Engineer: An arginine at the very end of the target's chain marks this site, beside a strand and a largely nonpolar helical face. The target is a 3-hydroxyacyl-CoA dehydrogenase NAD binding domain-containing protein from Halobacteria.

Target sequence: MVVALEEIEIVSVVGAGQMGRGIAAVAALAGYEVFLNDVDESQLTEAEEEIEWSYGKAVENDSATAAETEAALDRITFTTELEAAVNDADFVTEAAVEKQSVKEDIFADLDRAAPWDAILATR

Starting minibinder: QRRRRSLDFRARYRGTPFFFRFVFDEDSPDPDDQVIQVVDPPPDPDDLPVPRAAVLFAFLYYYRNFFLNEDPNPSIFDQLTRARERLRRAR

Co-folded model of the target and the binder:
């Protein structure tokens, strides 16, 4: 339904590299519930550490409060399971790969796993 | 003259691809000064809520650079919050 698409609450990011962890951090700080997905658990661990570091820098620079960054971090779920990351998403972005043929494969997986009414986006 | 740059994005909604361009002023973080252009709009123009969601994605992508790679502007998170509220109220 068109009404459901006017309200985005859940943002899912596929790929926890530099691009994806940055998008996740900003979306969570803006108040969205965020799922950050990568097939590689070590990327998720590194992403969480870097997001925590970046939030710490934002507090040091008076760009955010400690309470805001604590709440933002609580809004991020890190998972290796694609379906768990996207089953309830309103908006899904792909930030894992640069090659177009691989992007098309990921979009096919998202078409199967994400809600029909989710918006799927990439660069 | 203002310096304007652009970022191009691909999106899909209900199986229909569309493209949009975020045109932004490097000197202004205000969401009201930034422009989203739908390139090759979908066949059903009554799907306008999709372009509004694309505006949010472009702002998240744009402001990511200021958060992780540079000292963040204190107003960036306030601007993101206001942009999100505008999308919610636009229904």
């Amino acid at each position: 339904m068109v009404v459901a698409l006017e309200e985005i609450e859940i943002v899912s990011v596929v790929g926890a590299g530099q691009m994806g962890r940055g998008i996740a951090a900003v979306a969570a700080l803006a108040g969205y519930e965020v799922f950050l997905n990568d097939v590689d658990e070590s990327q998720l661990t590194e992403a969480e550490e870097e997001i925590e570091w970046s939030y710490g820098k934002a507090v040091e620079n008076d760009s955010a409060t400690a309470a805001e960054t604590e709440a933002a971090l609580d809004r991020i779920t890190f998972t290796t399971e694609l379906e768990a990351a996207v089953n309830d998403a309103d908006f899904v972005t792909e930030a894992a790969v640069e090659k177009q043929s691989v992007k098309e494969d990921i979009f096919a997986d998202l078409d199967r796993a994400a809600p029909w009414d989710a918006i799927l986006a990439t660069r | 003259q203002r310096r304007r740059r652009s970022l191009d994005f691909r999106a899909r909604y209900r199986g229909t691809p569309f493209f949009f361009r975020f045109v932004f002023d490097e000197d202004s973080p205000d969401p009201d000064d930034q422009v989203i252009q739908v390139v090759d709009p979908p066949p059903d123009p009554d799907d306008l809520p999709v372009p509004r969601a694309a505006v949010l994605f472009a702002f998240l992508y744009y402001y990511r650079n200021f958060f992780l790679n540079e000292d963040p502007n204190p107003s960036i998170f306030d601007q993101l919050t206001r942009a999100r509220e505008r999308l919610r109220r636009a229904r």

How do they meet?

Analyst: The binder's first strand pairs with the target's last strand, while two binder helices cover the neighboring surface. Every structure and outcome here is computed by structure prediction, with no experimental check. Each step is compared with the reference, the best design so far, and swaps are always in the binder.

Engineer: The first step is F57Y, F66R and F77M. What happens?

Analyst: In the first helix, Phe57 rests on target Phe91, Thr93, Ala121 and Thr122, while Phe66 has no steady partner. Phe77, in the second helix, touches target Leu29. The variant outperforms the start in silico and becomes the reference. Tyr57 keeps the ring's packing and hydrogen-bonds to the target's Arg123 backbone, Met77 also reaches target Ala64, and Arg66 stays unengaged. Either gain could help.

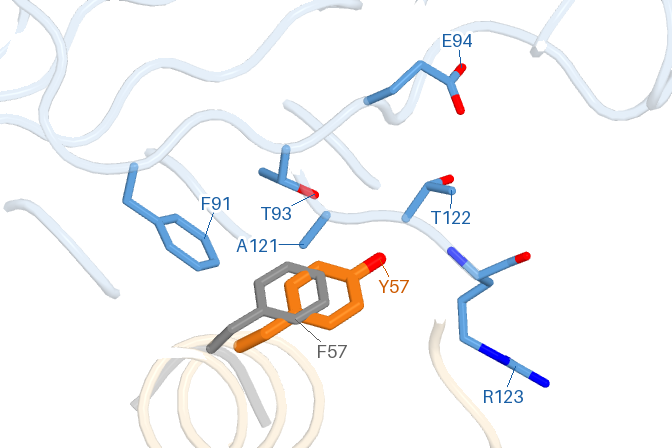
F57Y near target Phe91, Thr93 and Arg123, with the old side chain gray, the new one orange and target residues blue. The close-ups each come from a single predicted structure, whose polar contacts are dashed; the description keeps to bonds found in a majority of the models.

Engineer: What about R64A with L68Q?

Analyst: These first-helix residues both touch target Gly22, and Arg64 also covers Met19 and Ile23. The pair comes out about level in silico, so the reference stays. Ala64 loses target Met19, while Gln68 hydrogen-bonds to the target's Gln18 backbone. The effects may be small or may cancel.

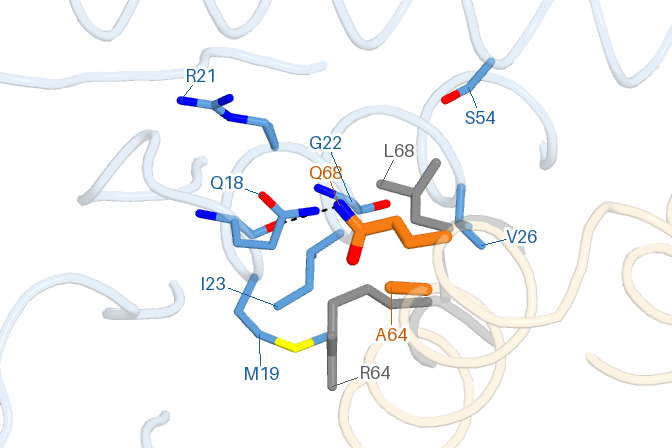
R64A and L68Q beside target Gln18, Met19, Gly22 and Ile23.

Engineer: And R10Q with A11E, on the strand?

Analyst: Arg10 lies against target Thr122 and pairs with its backbone, forms a salt bridge to Glu104, and hydrogen-bonds to Gln100 and the Arg123 backbone. Ala11 touches target Ala121. This variant underperforms badly in silico and has no reliable placement. Losing arginine's contacts could be responsible, as could putting a charge against a nonpolar neighbor.

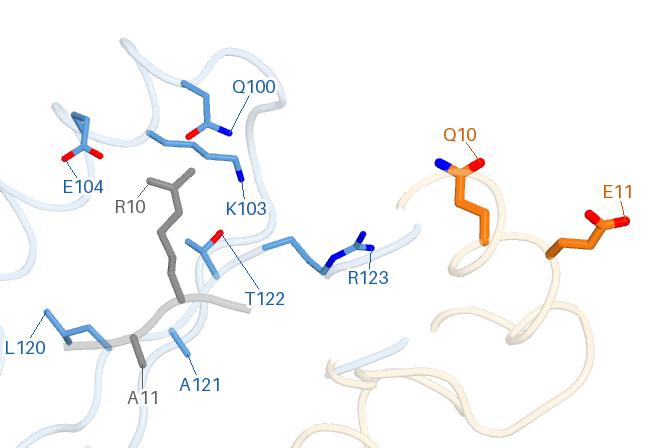
R10Q and A11E overlaid on the earlier pose, near target Glu104, Ala121 and Thr122.

Engineer: How do P74M and L80F fare?

Analyst: Loop residue Pro74 grazes target Asp62 and Ser63, and Leu80 in the second helix meets target Val26 and Leu29. The pair underperforms in silico and is dropped. Met74 finds no steady partner, Phe80 touches Ala30 instead, and binder Arg84 loses its hydrogen bond to that target residue's backbone. The ring may fit poorly, or the loop may miss proline's rigidity.

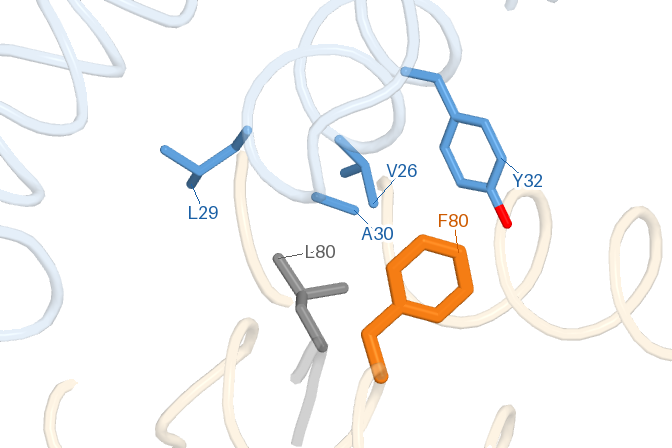
L80F beside target Val26, Leu29 and Ala30.

Engineer: Suppose we combine R10A, Y13I and P74A.

Analyst: Arg10 holds target Thr122 and nearby polar groups, strand residue Tyr13 covers target Asp117 and Ile119, and Pro74 makes only glancing contact. In silico the combination underperforms severely, leaving its position on the target uncertain. Shrinking two strand side chains together plausibly removes too much support.

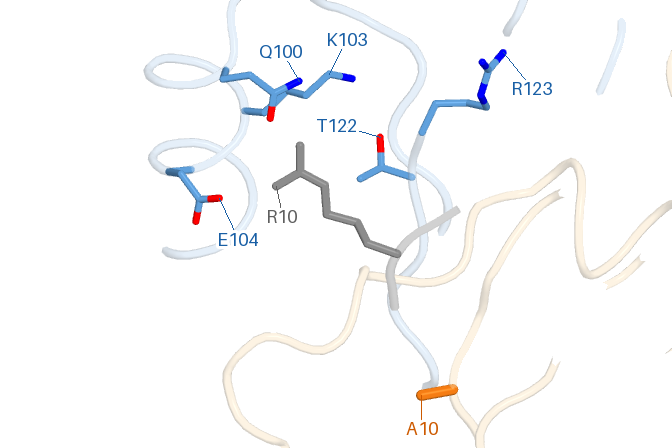
R10A overlaid on the earlier pose, near target Gln100, Glu104 and Thr122.

Engineer: What do A11S and R14M do?

Analyst: Ala11 sits on target Ala121. Just past the strand, Arg14 lies against target Trp116 and forms a salt bridge with Asp117. The variant underperforms by a wide margin in silico, and no dependable pose emerges. Methionine cannot replace the charge pair, and serine adds polarity at a nonpolar contact, so both are suspects.

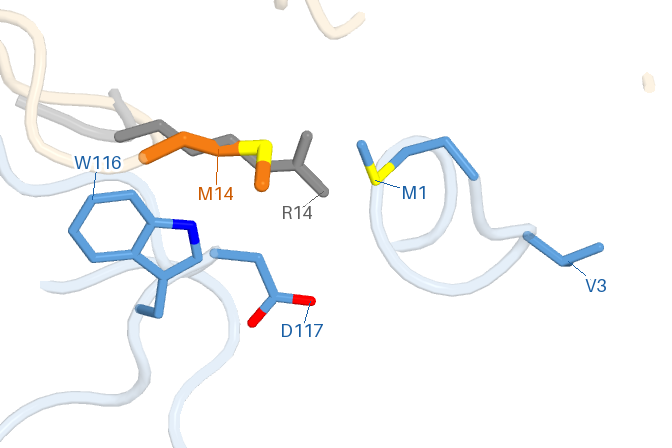
R14M near target Trp116 and Asp117.

Engineer: And R14N with G15M?

Analyst: Besides Arg14's hold on target Trp116 and Asp117, this involves Gly15, which brushes the same tryptophan. These swaps also underperform heavily in silico, with no trustworthy placement. Removing Arg14 is common to both steps, suggesting its length and charge matter, though losing glycine could also strain the loop.

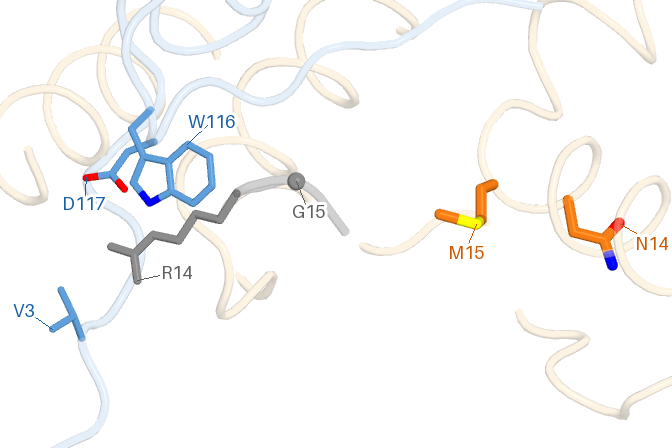
R14N and G15M overlaid on the earlier pose, near target Trp116 and Asp117.

Engineer: Where do R10D and R88K lead?

Analyst: Arg10 contacts target Thr122 and Glu104, among others, while Arg88 in the second helix only skims target Glu7. The result underperforms in silico, so the reference stands. Asp10 retains just the backbone pairing with Thr122, and Lys88 has no steady contact. A short, acidic side chain probably covers the threonine poorly and may be repelled by Glu104.

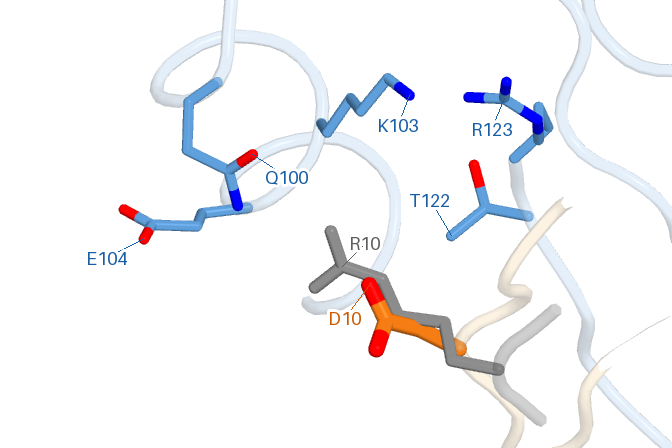
R10D near target Gln100, Glu104 and Thr122.

Engineer: Consider A11I with Y63L.

Analyst: Ala11 touches target Ala121, and Tyr63 in the first helix grazes target Val26. This pair outperforms the reference in silico and replaces it. Ile11 and Leu63 keep much the same partners. Elsewhere, binder Arg12, Met77 and Leu87 gain packing, while Phe9, Tyr57 and Tyr61 lose some contact with the target's tail. Isoleucine's branched shape favors strands, which may help, but the contacts give no clear explanation.

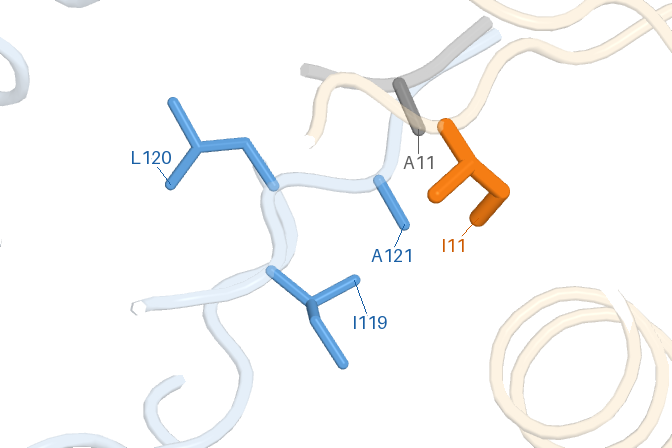
A11I beside target Ile119, Leu120 and Ala121.

Engineer: What comes of P49L and L80I?

Analyst: Pro49, in the first helix, hardly reaches target Val3 and Ile119. Leu80 now rests on target Leu29 and Ala30. The variant outperforms in silico, and both swaps carry forward. Leu49 packs against target Glu7, Ile8 and Ile119, while Ile80 keeps the same neighbors. The added nonpolar coverage at 49 is the likelier cause, although it is not tested alone.

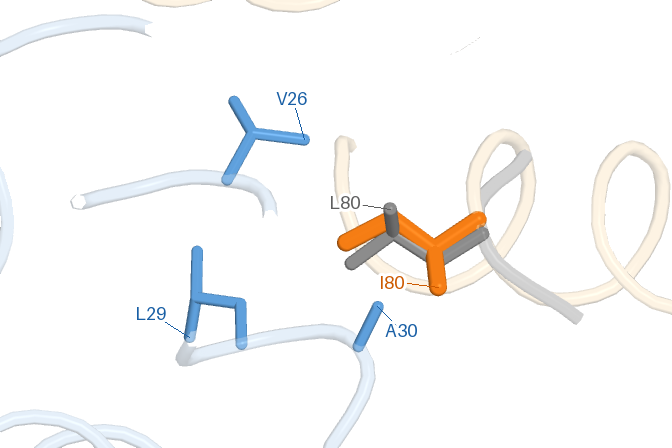
L80I beside target Val26, Leu29 and Ala30.

Engineer: How about R12I and L60P?

Analyst: Strand residue Arg12 pairs with the target's Leu120 backbone and forms a salt bridge to Asp111. Leu60, in the first helix, covers target Ile23, Val26 and Ala27. In silico the design underperforms sharply, and its pose shifts. Ile12 keeps the pairing and touches Phe107, but the salt bridge goes, as does binder Arg14's. Pro60 loses Ala27 and probably distorts the helix, since proline cannot donate a backbone hydrogen bond.

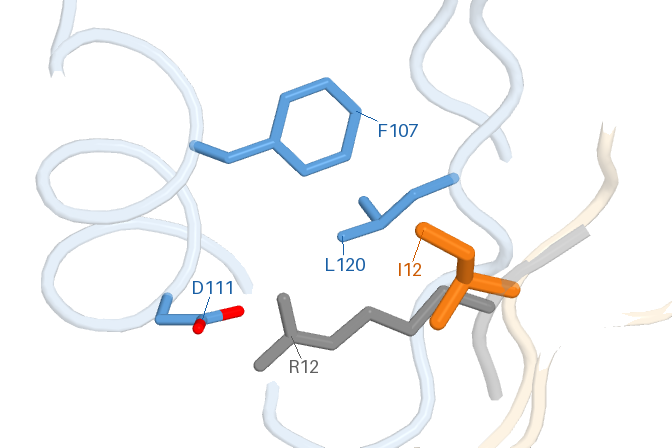
R12I near target Phe107, Asp111 and Leu120.

Engineer: Take R52Y, L60Q and R84W together.

Analyst: Arg52 in the first helix brushes target Ala4, Leu60 fills its nonpolar patch, and Arg84 in the second helix hydrogen-bonds to the target's Ala30 backbone. The trio greatly underperforms in silico and adopts a different pose. Tyr52 and Gln60 have no steady contacts, and Trp84 lands on target Leu5. Polar glutamine likely suits Leu60's patch poorly, though the other swaps may contribute.

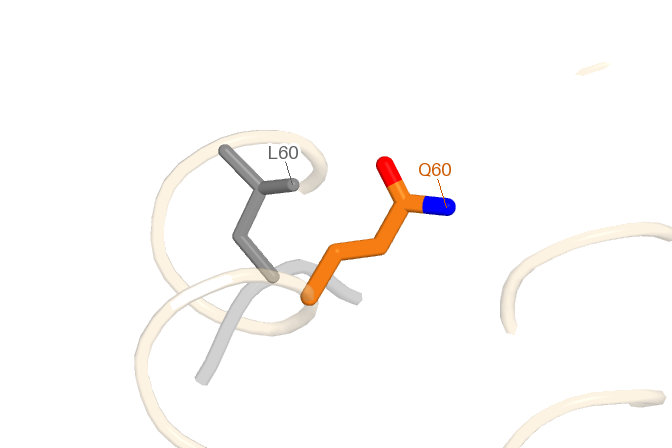
L60Q, with the old binder overlaid on the new pose and no target residue close enough to draw.

Engineer: And R10A with M77L?

Analyst: Arg10 now contacts only target Thr122, through packing and backbone pairing. Met77 touches target Leu29, Ala64 and Glu68 and pairs with the Ser63 backbone. The variant underperforms drastically in silico and cannot be placed with confidence. Alanine may leave Thr122 uncovered, and branched leucine may not fit where flexible methionine does.

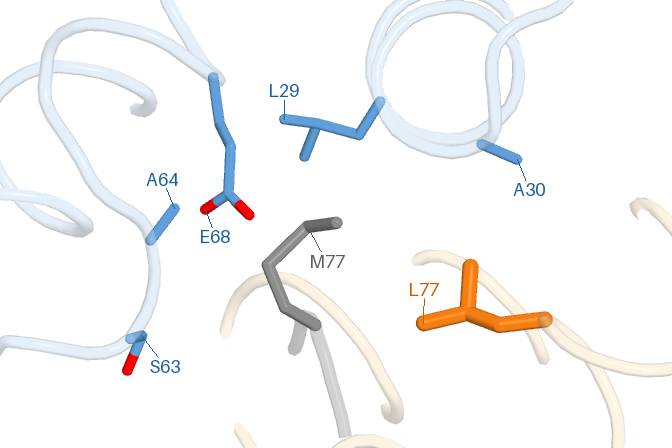
M77L overlaid on the earlier pose, near target Leu29, Ser63, Ala64 and Glu68.

Engineer: What happens with L7Y, L56S and M77F?

Analyst: Leu7 on the strand touches target Arg123, Leu56 in the first helix covers target Ile8, Tyr32 and Phe91, and Met77 sits by the target's Ser63 loop. Together these swaps underperform markedly in silico. Tyr7 keeps Arg123, but Ser56 merely grazes Leu5 and Phe77 retains only Glu68. Binder Ile11, Leu49 and Leu60 also lose contacts, suggesting that the nonpolar center loosens.

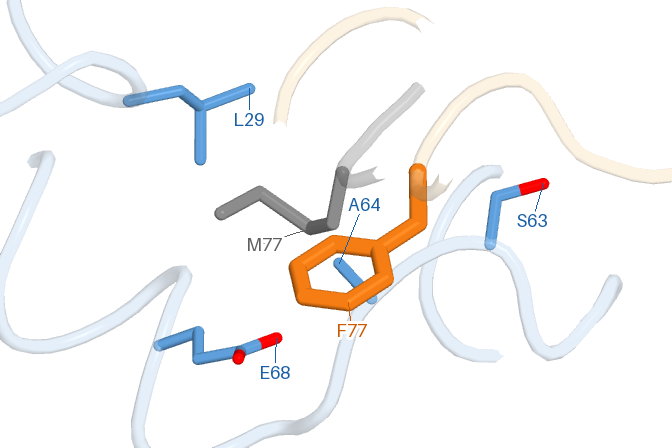
M77F near target Leu29, Ser63, Ala64 and Glu68.

Engineer: How does I11N with R64V compare?

Analyst: Ile11 spans target Ile119 and Ala121, and Arg64 lies over target Gly22 and Ile23. The pair underperforms substantially in silico, with a shifted pose. Asn11 loses Ile119. Val64 adds Met19 and Val26, but binder Arg10, Leu56 and Leu63 lose packing. Every polar replacement at 11 has accompanied a large drop, which suggests it needs a nonpolar residue.

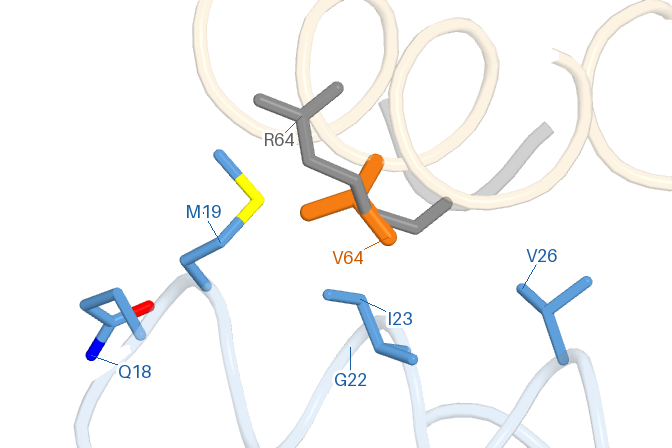
R64V beside target Met19, Gly22, Ile23 and Val26.

Engineer: What about R10L with L68Q?

Analyst: Arg10 packs and pairs with target Thr122, and Leu68 touches target Gly22. This variant outperforms in silico and takes over as the reference. Leu10 preserves arginine's contacts, and Gln68 adds a hydrogen bond to the target's Gln18 backbone. Position 10 apparently needs no positive charge here, perhaps just enough hydrocarbon against the threonine. L68Q was also in an earlier step that made no difference, so the credit is uncertain.

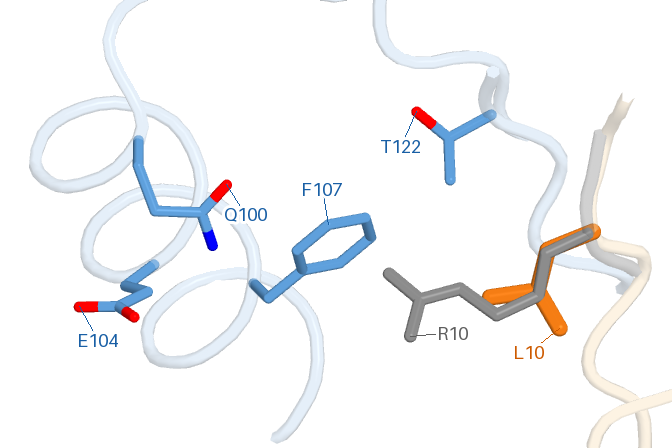
R10L near target Glu104, Phe107 and Thr122.

Engineer: And L7D, F67L and I80V?

Analyst: Leu7 touches target Arg123, and Ile80 covers target Leu29 and Ala30. Phe67, in the first helix, sits among target Ala25, Val26, Leu29, Ser54, Tyr55 and Ala58. The set underperforms in silico and is discarded. Asp7 gains a salt bridge to Arg123, but Leu67 loses Leu29, Tyr55 and Ala58, and Val80 loses Leu29. The lost packing probably outweighs the new charge pair.

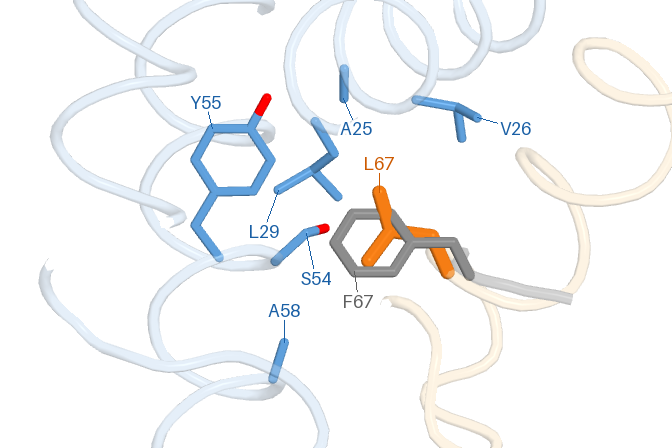
F67L among target Ala25, Val26, Leu29, Ser54, Tyr55 and Ala58.

Engineer: What do Q1M and L10A give?

Analyst: Gln1, at the binder's tip, has no steady partner, and Leu10 lies on target Thr122. In silico this pair underperforms steeply, with no credible pose. Since Gln1 sits outside the interface, trimming Leu10 is the likelier cause.

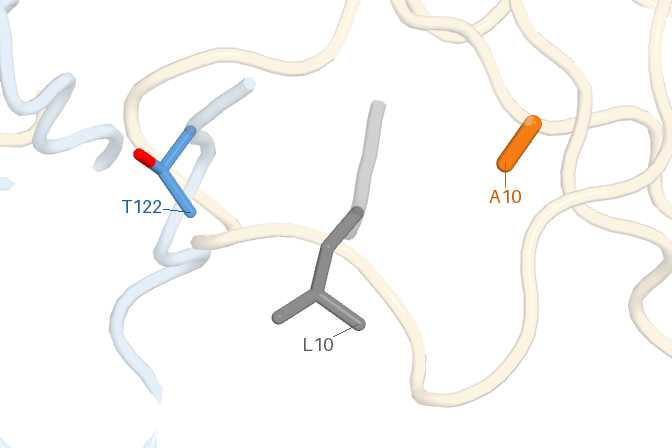
L10A overlaid on the earlier pose, beside target Thr122.

Engineer: And L10A with F22Y?

Analyst: Leu10 again starts against target Thr122, while Phe22 on the second strand makes no lasting target contact. The variant underperforms in silico, though less severely. Ala10 keeps the backbone pairing but loses the packing, and Tyr22 stays unengaged. Binder Leu60 and Gln68 lose contacts as Tyr57 and Arg64 gain some. This again suggests that alanine is too small, though the contacts do not explain the milder drop.

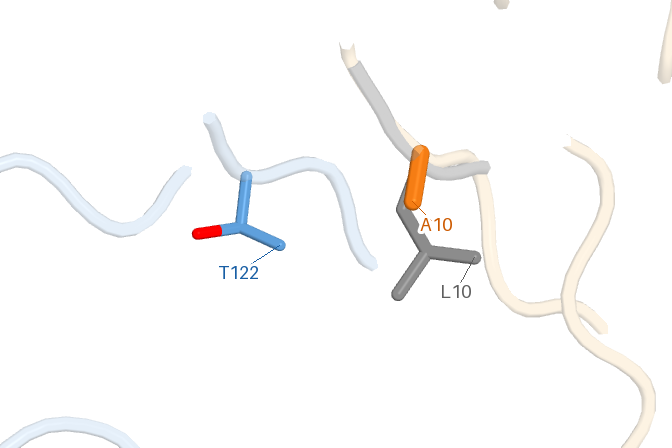
L10A beside target Thr122.

Engineer: Which design comes out best overall?

Analyst: The one carrying R10L, A11I, P49L, F57Y, Y63L, F66R, L68Q, F77M and L80I. It far outperforms the start in silico, and its predicted interface is confident.

Final sequence: QRRRRSLDFLIRYRGTPFFFRFVFDEDSPDPDDQVIQVVDPPPDPDDLLVPRAAVLYAFLYYLRNRFQNEDPNPSIMDQITRARERLRRAR

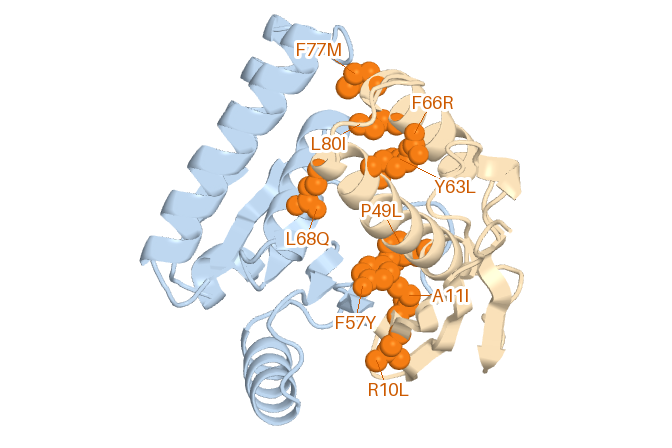
The final complex, with the target pale blue, the binder pale orange and side chains that differ from the start as orange spheres.

Engineer: So what does this target want from a binder?

Analyst: The predictions favor a strand that pairs with target Leu120 and Thr122, carrying a sizable hydrophobic residue at 10 and a branched nonpolar one at 11. Arginines at 12 and 14 meet target Asp111 and Asp117, with Tyr13 between them covering target Ile119.

On the first helix, they favor leucines at 49, 56 and 60 over the target's nonpolar surface, tyrosine at 57 against target Phe91, and a full aromatic ring at 67 between the target's helices. Glutamine at 68 can reach the target's Gln18 backbone. On the second helix, methionine at 77 and isoleucine at 80 suit the area around target Leu29.

Because the swaps come in groups, each preference is an inference. The predictions argue against alanine or aspartate at 10, polar residues at 11, 56 or 60, proline at 60, removing the arginines at 12 or 14, and shrinking the side chains at 67 and 80.